The target is ribose-phosphate diphosphokinase.

Target sequence: MGQLQDVADQISMKRFANTEFCPRFISDETDFDRIGHKMDGKSIVIVSASSLGMSRQSLAMRTFMIARAAKENGAAEVILVEPDLFYSAQDRGPRPELGDPNSDRDRKDLKKFDGQPFTAKLYAELLKLSGVDAVLTVHNHSKTVRKMFTEVFNGRYHDLIPYEIYVDYFLNSNIVNYGPEGEGLALCAPDKGAREFVKEMFAKLGLPKAKFVLLDKERTGEREVQIKLHAESETTFEDIHGHDIILFDDMVRTGSTVVKSCQFLKQIQPGKTVFAVSHFYASEEGRVKMANTAIDEILTLNTIPTILNRDVQGRLRKKLVVLKIEKWLAINLCRILNLEEPEGEDDSLYQIDMSSKNARWKRKIWLSEQLRTLHKPS

Starting minibinder sequence: MLERTVDDDGNIIIENVDPDDDSNYSFTVETSDDLPVIVDLGKIVFIFQIGFKDFYISTKRKDDD

The two are predicted to dock like this:
């Protein structure tokens, strides 16, 4: 037995010689009381996210077995917390009825899924069959997944939108500069899909002089896409010249669109351009692209916990800030479970600057207090 | 009250040993790729397949009235 650190406990799944494993909810082999009833009346919360060492397929199989073991041992309720919901991007199949039946799907869209399953539906059905009663996730991209999971889980699908996390950070840090009412700040939606999120961010930030920008993609006839200001955008480039910019999205994969969007925005001679994104899927190639100088900072969440691995991020860590979701998840779980919310927790534990030992963006405790005092009703 | 025990396989389990204790709990979870972590708070049991550090929750129910 090596030296164990003073940290959370681990429990070993029983592993058989054939490499199968079996979860077990006991700690005492000599206890013959209440066999099969150890979980009676309990709420079981399974917290699952991607790792470097296990595939989503392996984690999903473990979730199924854990949920089934909980239910077969008397659990009243099983809740899955999966901040980046597995398979949710595989949100339709090769036939019109395999997806949102109200969506118009042309032959090109159907062809994208030719030969494939509607995996998100399969996953929801397997979770339900295994004994999961409710699912919590964060900032999920798919309206189809929302509708289908809501149906499968009898309304108990909770897609948590991280407004509070972003609002608290942008009001309490100097990563972007703006006047007391948002002067010199622009919030950008890269397409219509992000519009509703960014508009809600406007409302929750309470910065009435901040500007809203909506971008769009223009097809040039081949596999080429160009970025333009959307016709429905409320502001012009003249209105936001020299502004600091926050571009929001729910996820990033290749980074090609965000880089093009930020390069397009160079026309306004911006101060700082910050890319805020909830799910950071970027491959090594995507990380290289996002090192582009058109993006000054990247702000993301740890919905994929390996984001905090500095070796994986490489050179990108020089402009990467991660907001940890643990506090926010716990608060939301308390709300869903009808528990009292804990108070008085220090927010500084949940903000990680990946660039170095020295944080580049100071917590503005003094400045934030000054701003709040100036804006408080007397 | 949370107590730490070690089972016969050497696994470490964190559990609430007082069934009437509905205090707020803060805990840090470290996991390995092969091992989930169980945090048994009595009426609520967490199973972490991947660790989230500085997790913070209450087991105290809200008043209905």
């Amino acid at each position: 037995m090596g030296q164990l650190q003073d940290v959370a406990d681990q429990i070993s799944m029983k592993r058989f010689a054939n490499t199968e494993f079996c979860p077990r909810f006991i700690s005492d082999e000599t206890d013959f009381d209440r066999i099969g009833h150890k979980m009676d009346g309990k709420s079981i919360v399974i917290v699952s996210a991607s790792s470097l060492g296990m595939s989503r397929q392996s984690l999903a199989m473990r979730t199924f077995m854990i949920a089934r073991a909980a239910k077969e041992n008397g659990a009243a309720e099983v809740i899955l917390v999966e901040p980046d919901l597995f398979y949710s991007a595989q949100d339709r199949g090769p036939r019109p009825e395999l997806g949102d039946p109200n969506s118009d799907r042309d032959r090109k869209d159907l062809k994208k899924f030719d030969g494939q399953p509607f995996t998100a539906k399969l996953y929801a059905e397997l979770l339900k069959l295994s004994g999961v009663d409710a699912v919590l996730t964060v900032h999920n991209h798919s309206k189809t997944v929302r509708k289908m999971f809501t149906e499968v889980f009898n309304g108990r699908y909770h897609d948590l939108i991280p407004y509070e996390i972003y609002v608290d950070y942008f009001l309490n840090s100097n990563i972007v500069n703006y006047g007391p009412e948002g002067e010199g700040l622009a919030l950008c939606a890269p397409d219509k899909g992000a519009r509703e999120f960014v508009k809600e961010m406007f409302a929750k930030l309470g910065l009435p002089k901040a500007k809203f920008v909506l971008l769009d993609k223009e097809r040039t006839g081949e596999r080429e896409v160009q970025i333009k200001l959307h016709a429905e955008s409320e502001t012009t480039f003249e209105d936001i010249h020299g502004h600091d910019i926050i571009l929001f999205d729910d996820m990033v994969r290749t980074g090609s669109t965000v880089v093009k969007s930020c390069q397009f925005l160079k026309q306004i001679q911006p101060g700082k351009t910050v890319f805020a994104v909830s799910h950071f899927y970027a491959s090594e190639e995507g990380r290289v692209k996002m090192a582009n100088t058109a993006i000054d900072e990247i702000l993301t969440l740890n919905t994929i916990p390996t984001i905090l691995n500095r070796d994986v991020q490489g050179r990108l860590r020089k402009k990467l800030v991660v907001l940890k979701i643990e506090k926010w998840l716990a608060i939301n779980l308390c709300r869903i479970l009808n528990l009292e919310e804990p108070e008085g927790e220090d927010d500084s534990l949940y903000q990680i600057d990946m660039s170095s030992k020295n944080a580049r963006w100071k917590r503005k405790i003094w400045l934030s207090e000054q701003l709040r005092t100036l804006h408080k009703p007397s | 009250m949370l107590e730490r025990t070690v089972d016969d396989d050497g696994n470490i389990i964190i559990e609430n040993v007082d069934p009437d204790d509905d205090s707020n709990y803060s805990f840090t979870v470290e996991t390995s790729d092969d091992l989930p972590v169980i945090v048994d708070l009595g009426k609520i049991v967490f199973i972490f397949q991947i660790g989230f550090k500085d997790f913070y929750i209450s087991t105290k129910r809200k008043d209905d009235d």

All structures and binding outcomes here are computed predictions, not measurements.

What happens on changing the binder's lysine 53 to tryptophan and isoleucine 57 to phenylalanine? Both share a strand, where Lys53's backbone hydrogen-bonds to target Glu326 and Ile57 rests against target Leu333 and Cys334.

Prediction: The modelled interface improves, and this mutant becomes the baseline. Trp53 meets target Val47, Pro305, Ile325 and Glu326, while Phe57 adds target Ala330 and Leu339. The rings probably cover more nonpolar surface, though neither can be credited alone.

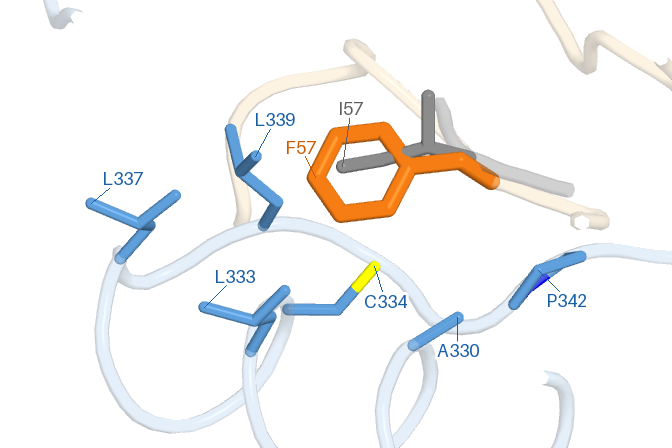
Isoleucine 57 to phenylalanine near target Ala330, Leu333 and Cys334, with the old side chain gray, the new orange and target residues blue. Each close-up shows one of several predicted models, with close polar atoms joined by dashes; the text counts only contacts that most of the models share.

What about glutamate 15 to arginine, isoleucine 50 to glutamine and phenylalanine 52 to glutamate? Binder Glu15 has no lasting contact, loop residue Ile50 touches target Ala49, Ser51 and Leu59, and Phe52 now only grazes the target.

Prediction: Predicted binding is improved, and all three mutations are kept. Arg15 hydrogen-bonds to target Asp9's backbone, Gln50 retains target Ser51 and Leu59, and Glu52 stays marginal. Arginine's reach toward an acidic residue may help, but its effect is not isolated.

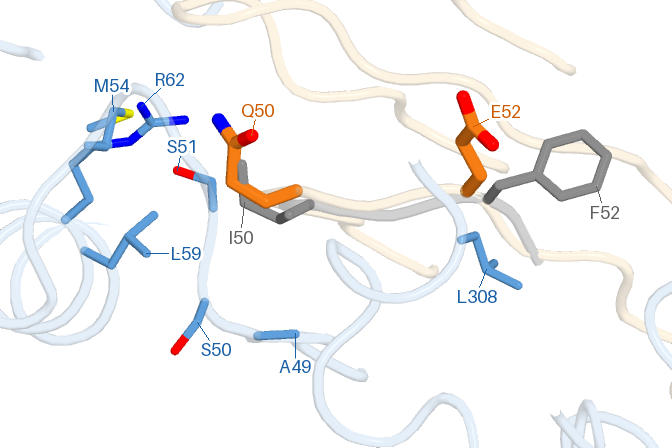
Isoleucine 50 to glutamine and phenylalanine 52 to glutamate, near target Ser51, Leu59 and Leu308.

How does proline 36 to aspartate fare? This binder loop residue lies against target Met13.

Prediction: The modelled interface deteriorates, so the baseline stands. Asp36 keeps that contact and forms a salt bridge with target Arg62, but binder Arg15 and Gln49 lose hydrogen bonds. Proline's rigidity may matter more than the charge pair.

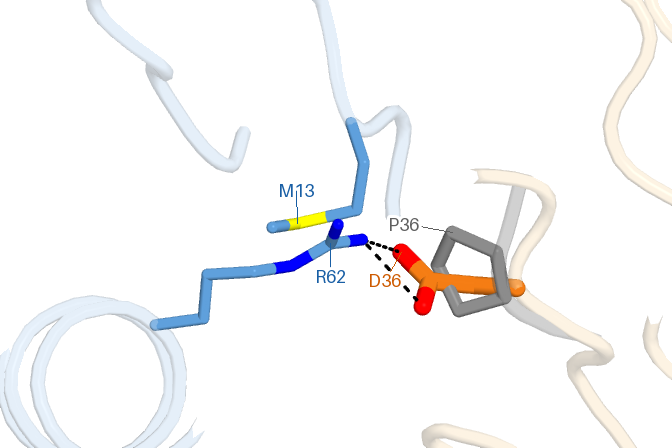
Proline 36 to aspartate, beside target Met13 and Arg62.

What follows from tryptophan 53 to phenylalanine with tyrosine 56 to valine? Trp53 contacts target Val47, Ala49, Pro305 and Glu326, and Tyr56 lines the target loop from Pro342 to Gly344.

Prediction: Predicted binding is greatly reduced, and the mutant is dropped. Phe53 keeps only target Val47 and Glu326, and Val56 only target Pro342. The smaller side chains probably leave useful surface uncovered.

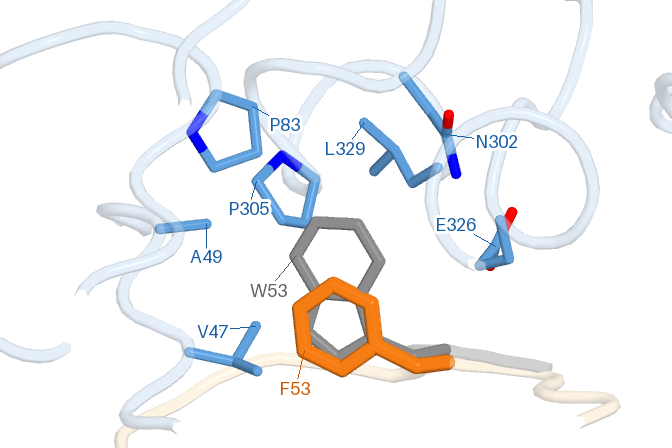
Tryptophan 53 to phenylalanine, near target Val47, Pro305 and Glu326.

Does valine 17 to threonine make a difference? Val17 sits in a binder loop without a persistent target contact.

Prediction: The modelled interface improves, and Thr17 joins the baseline. It finds no steady partner either, although binder Gln49 now nestles against target Ser48. The contacts do not readily explain the gain.

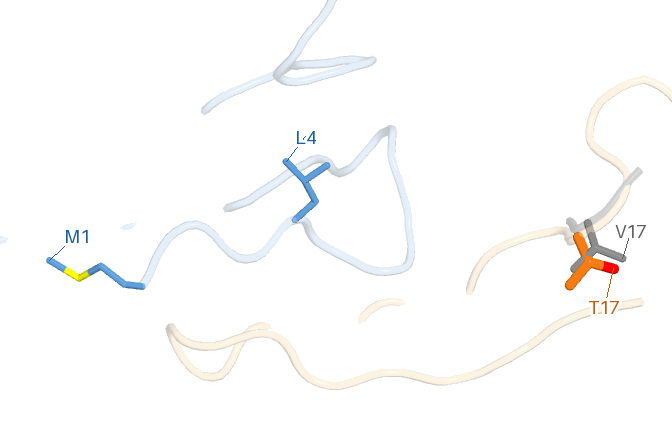
Valine 17 to threonine, with target Met1 and Leu4.

What do asparagine 24 to tyrosine, aspartate 54 to asparagine and phenylalanine 57 to tyrosine do together? Asn24 skims target Pro342 and Glu343, Asp54 forms a salt bridge with target Lys324, and Phe57 contacts target Ala330, Leu333, Cys334 and Leu339.

Prediction: The modelled interface deteriorates sharply, and none is kept. Tyr24 and Asn54 hydrogen-bond to target Glu340 and Gln351, respectively, but the salt bridge goes and Tyr57 loses target Ala330. The lost charge or a hydroxyl in nonpolar surroundings could be responsible.

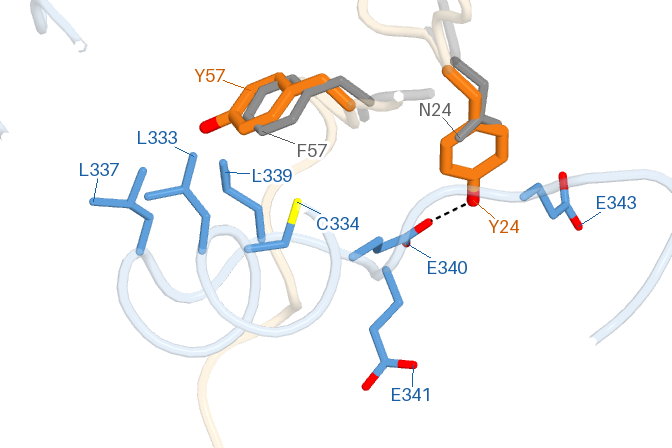
Phenylalanine 57 to tyrosine and asparagine 24 to tyrosine, near target Leu333, Leu339 and Glu340.

What is the effect of leucine 35 to glutamine? From a binder loop, Leu35 leans on target Met13.

Prediction: Predicted binding is much reduced, so leucine stays. Gln35 makes only glancing contacts and neighboring Pro36 loses target Phe21, although binder Asp40 gains a salt bridge with target Lys42. A polar amide probably suits this hydrophobic patch poorly.

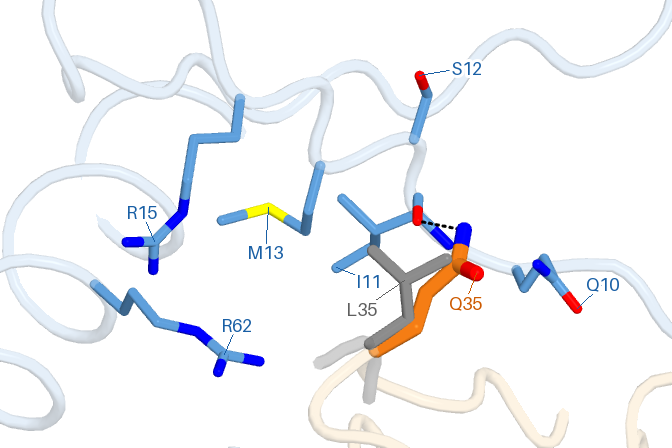
Leucine 35 to glutamine, near target Ile11, Met13 and Arg62.

How does the binder respond to isoleucine 44 to methionine plus glutamine 49 to tryptophan? Strand residue Ile44 touches target Leu339. Loop residue Gln49 hydrogen-bonds to target Ser48, Arg62 and Thr63 and to the backbones of Val47 and Leu59.

Prediction: The modelled interface deteriorates severely, and both mutations are discarded. Met44 shifts to target Val45 and Leu337. Trp49 still contacts the target helix, but keeps only the backbone hydrogen bond with target Val47. Losing glutamine's polar network is the likely cost, though methionine may contribute.

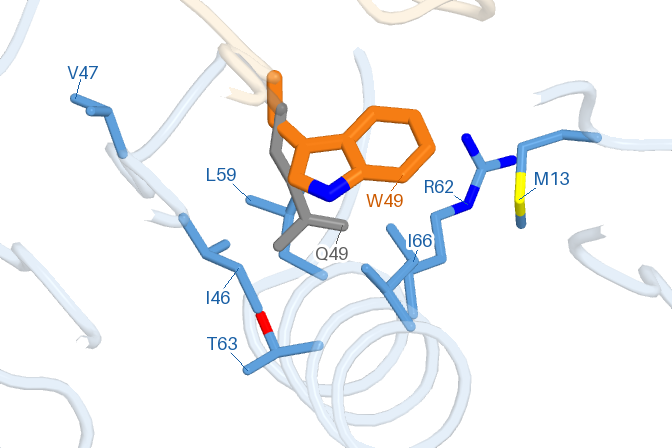
Glutamine 49 to tryptophan, near target Leu59, Arg62 and Thr63.

What comes of aspartate 40 to asparagine, phenylalanine 48 to tyrosine and tyrosine 56 to arginine? Among these strand residues, Asp40 brushes target Ile11 and Lys42, Phe48 meets target Val47, and Tyr56 covers target Pro342 to Gly344.

Prediction: Predicted binding is strongly reduced, leaving the baseline in place. Asn40 remains peripheral and Tyr48 retains target Val47. Arg56 covers less of the loop and approaches target Lys327, so charge repulsion may share the blame.

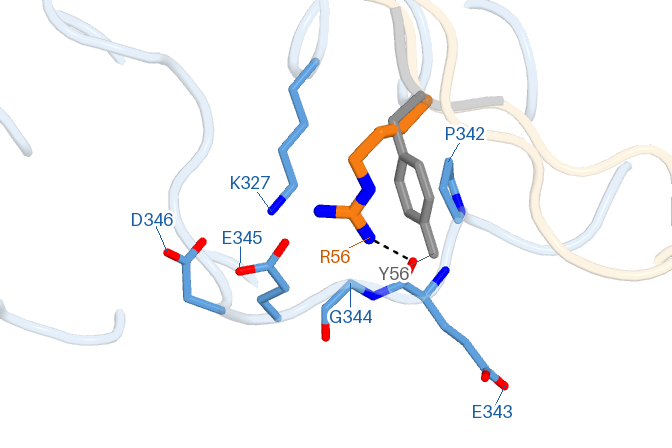
Tyrosine 56 to arginine, near target Lys327, Pro342 and Glu343.

What about isoleucine 38 to leucine with phenylalanine 46 to tyrosine? Both lie in binder strands, Ile38 against target Ile11 and Met13, and Phe46 against target Val45 and Leu333.

Prediction: The modelled interface deteriorates markedly, and neither is retained. Leu38 hardly reaches the target, while Tyr46 keeps the same partners. Altered branching may spoil the fit, or the hydroxyl may be costly to bury.

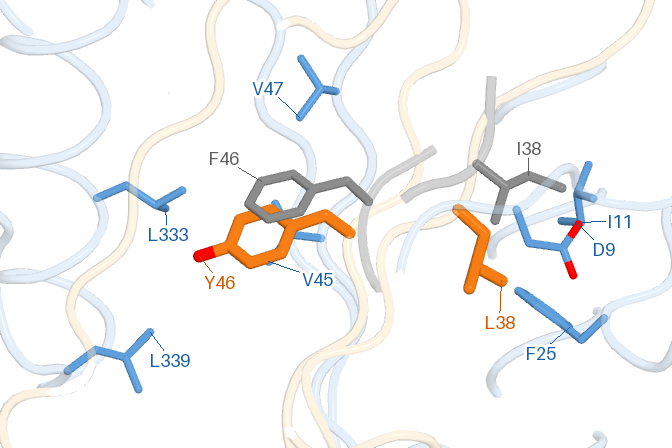
Isoleucine 38 to leucine and phenylalanine 46 to tyrosine, near target Ile11, Val45 and Leu333.

How do aspartate 54 to glutamate, arginine 61 to leucine and aspartate 64 to glycine fare? Asp54 pairs with target Lys324. In the binder's tail, Arg61 grazes target Asn338 to Glu340, and Asp64 has no stable partner.

Prediction: Predicted binding is reduced, and the baseline holds. Glu54 preserves the salt bridge and the mutated tail positions remain largely unengaged, but binder Lys62 loses target Glu340. The tail may have shifted, though the cause is unclear.

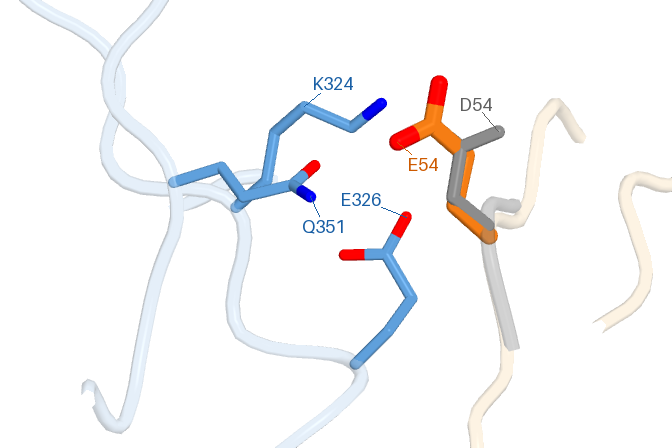
Aspartate 54 to glutamate, near target Lys324, Glu326 and Gln351.

What does tryptophan 53 to arginine do? In the baseline, Trp53 rests on target Val47 and Glu326.

Prediction: The modelled interface deteriorates, so tryptophan remains. Arg53 gains a salt bridge with target Glu326 and a hydrogen bond to target Asn302's backbone, but loses target Val47. A broad ring seems more valuable here than these polar links.

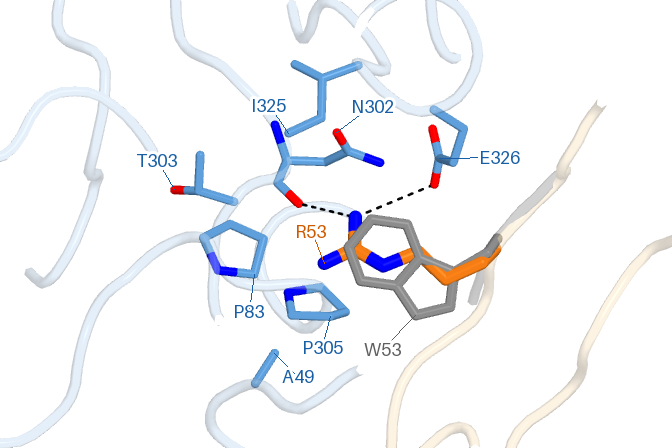
Tryptophan 53 to arginine, near target Asn302, Pro305 and Glu326.

What results from tyrosine 56 to tryptophan and lysine 60 to glutamate? Tyr56 lines the target loop and hydrogen-bonds to its backbone at Glu343, while Lys60 touches target Glu340 and pairs with its backbone.

Prediction: Predicted binding is reduced, and the mutant is set aside. Trp56 adds contact with target Lys327 but lacks tyrosine's hydrogen bond, and Glu60 keeps lysine's contacts. The missing bond or extra negative charge beside an acidic loop could explain this.

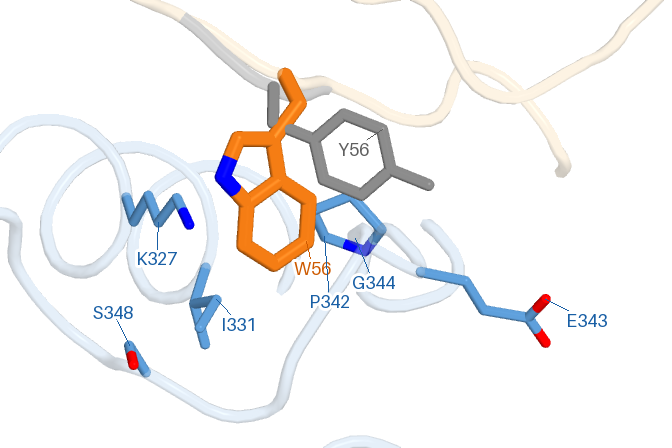
Tyrosine 56 to tryptophan, near target Lys327, Pro342 and Glu343.

What happens with phenylalanine 48 to isoleucine, phenylalanine 57 to tyrosine and lysine 62 to arginine? Phe48 touches target Val47, and Phe57 the patch around target Leu333. Lys62 runs along target Asn338 to Glu340, pairing backbones with Asn338.

Prediction: The modelled interface deteriorates greatly, and nothing carries forward. Ile48 keeps its partner, but Tyr57 leaves its patch and Arg62 retains only target Glu340. This end of the binder appears to loosen, with no single mutation identifiable as the cause.

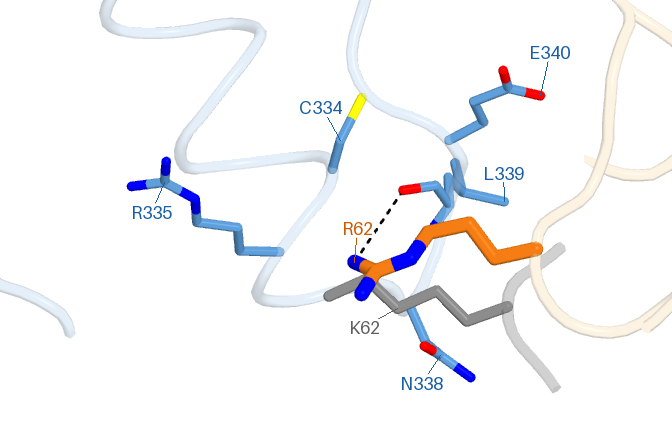
Lysine 62 to arginine, near target Asn338, Leu339 and Glu340.

How does lysine 60 to alanine fare? Binder Lys60 lies against target Glu340, their backbones hydrogen-bonded.

Prediction: Predicted binding is reduced, so lysine is kept. Ala60 preserves these contacts, which therefore do not explain the result. Positive charge may help near this acidic loop, consistent with the earlier mutant carrying Glu60.

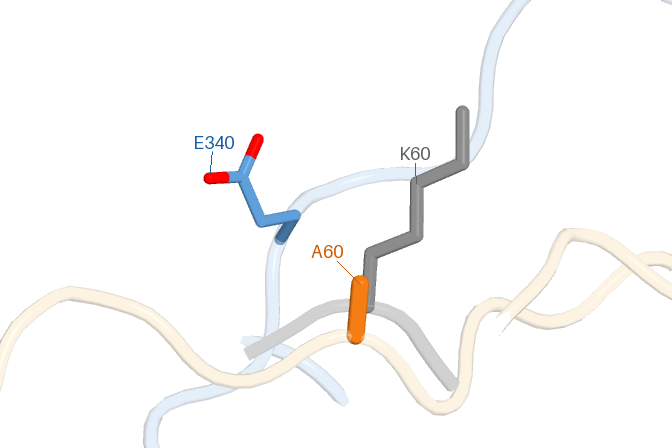
Lysine 60 to alanine, beside target Glu340.

The best design overall carries Arg15, Thr17, Gln50, Glu52, Trp53 and Phe57. Its predicted binding is greatly improved over the start, and its interface is modelled with confidence.

Final sequence: MLERTVDDDGNIIIRNTDPDDDSNYSFTVETSDDLPVIVDLGKIVFIFQQGEWDFYFSTKRKDDD

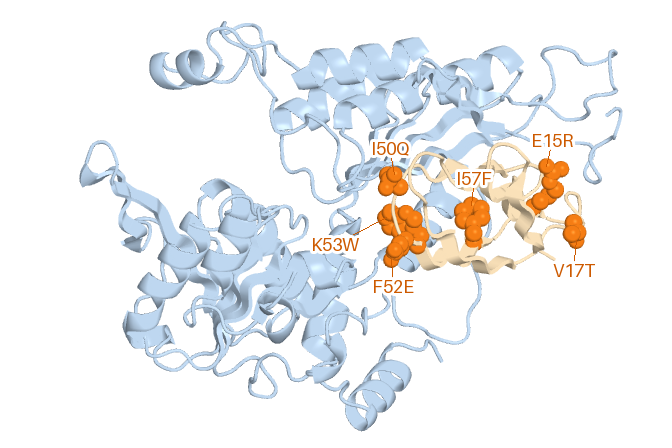
The final complex, with the target pale blue, the binder pale orange and side chains that differ from the start as orange spheres.

The predictions favor a binder whose residues 43 to 49 pair backbones with the target strand from Ser43 to Val47, with hydrophobic side chains on either flank. On one side, binder Leu35, Pro36, Ile38 and Ile47 gather around target Met13. On the other, binder Phe46 and Phe57 cover target Leu333, and Trp53 spans target Val47 and Glu326. Single mutations support leucine at 35, proline at 36, tryptophan at 53 and, for unclear reasons, threonine at 17.

At polar sites, the predictions favor binder Lys60 beside the target's acidic loop. Combined mutations also suggest keeping Gln49 for its hydrogen bonds, Asp54 opposite target Lys324, and Tyr56 along target Pro342 to Gly344. They argue, less directly, against adding hydroxyls to the binder's phenylalanines at 46, 48 and 57. The clearest thing to avoid is a polar or charged replacement at binder position 35, 36 or 53, where predicted binding falls even when a new salt bridge appears.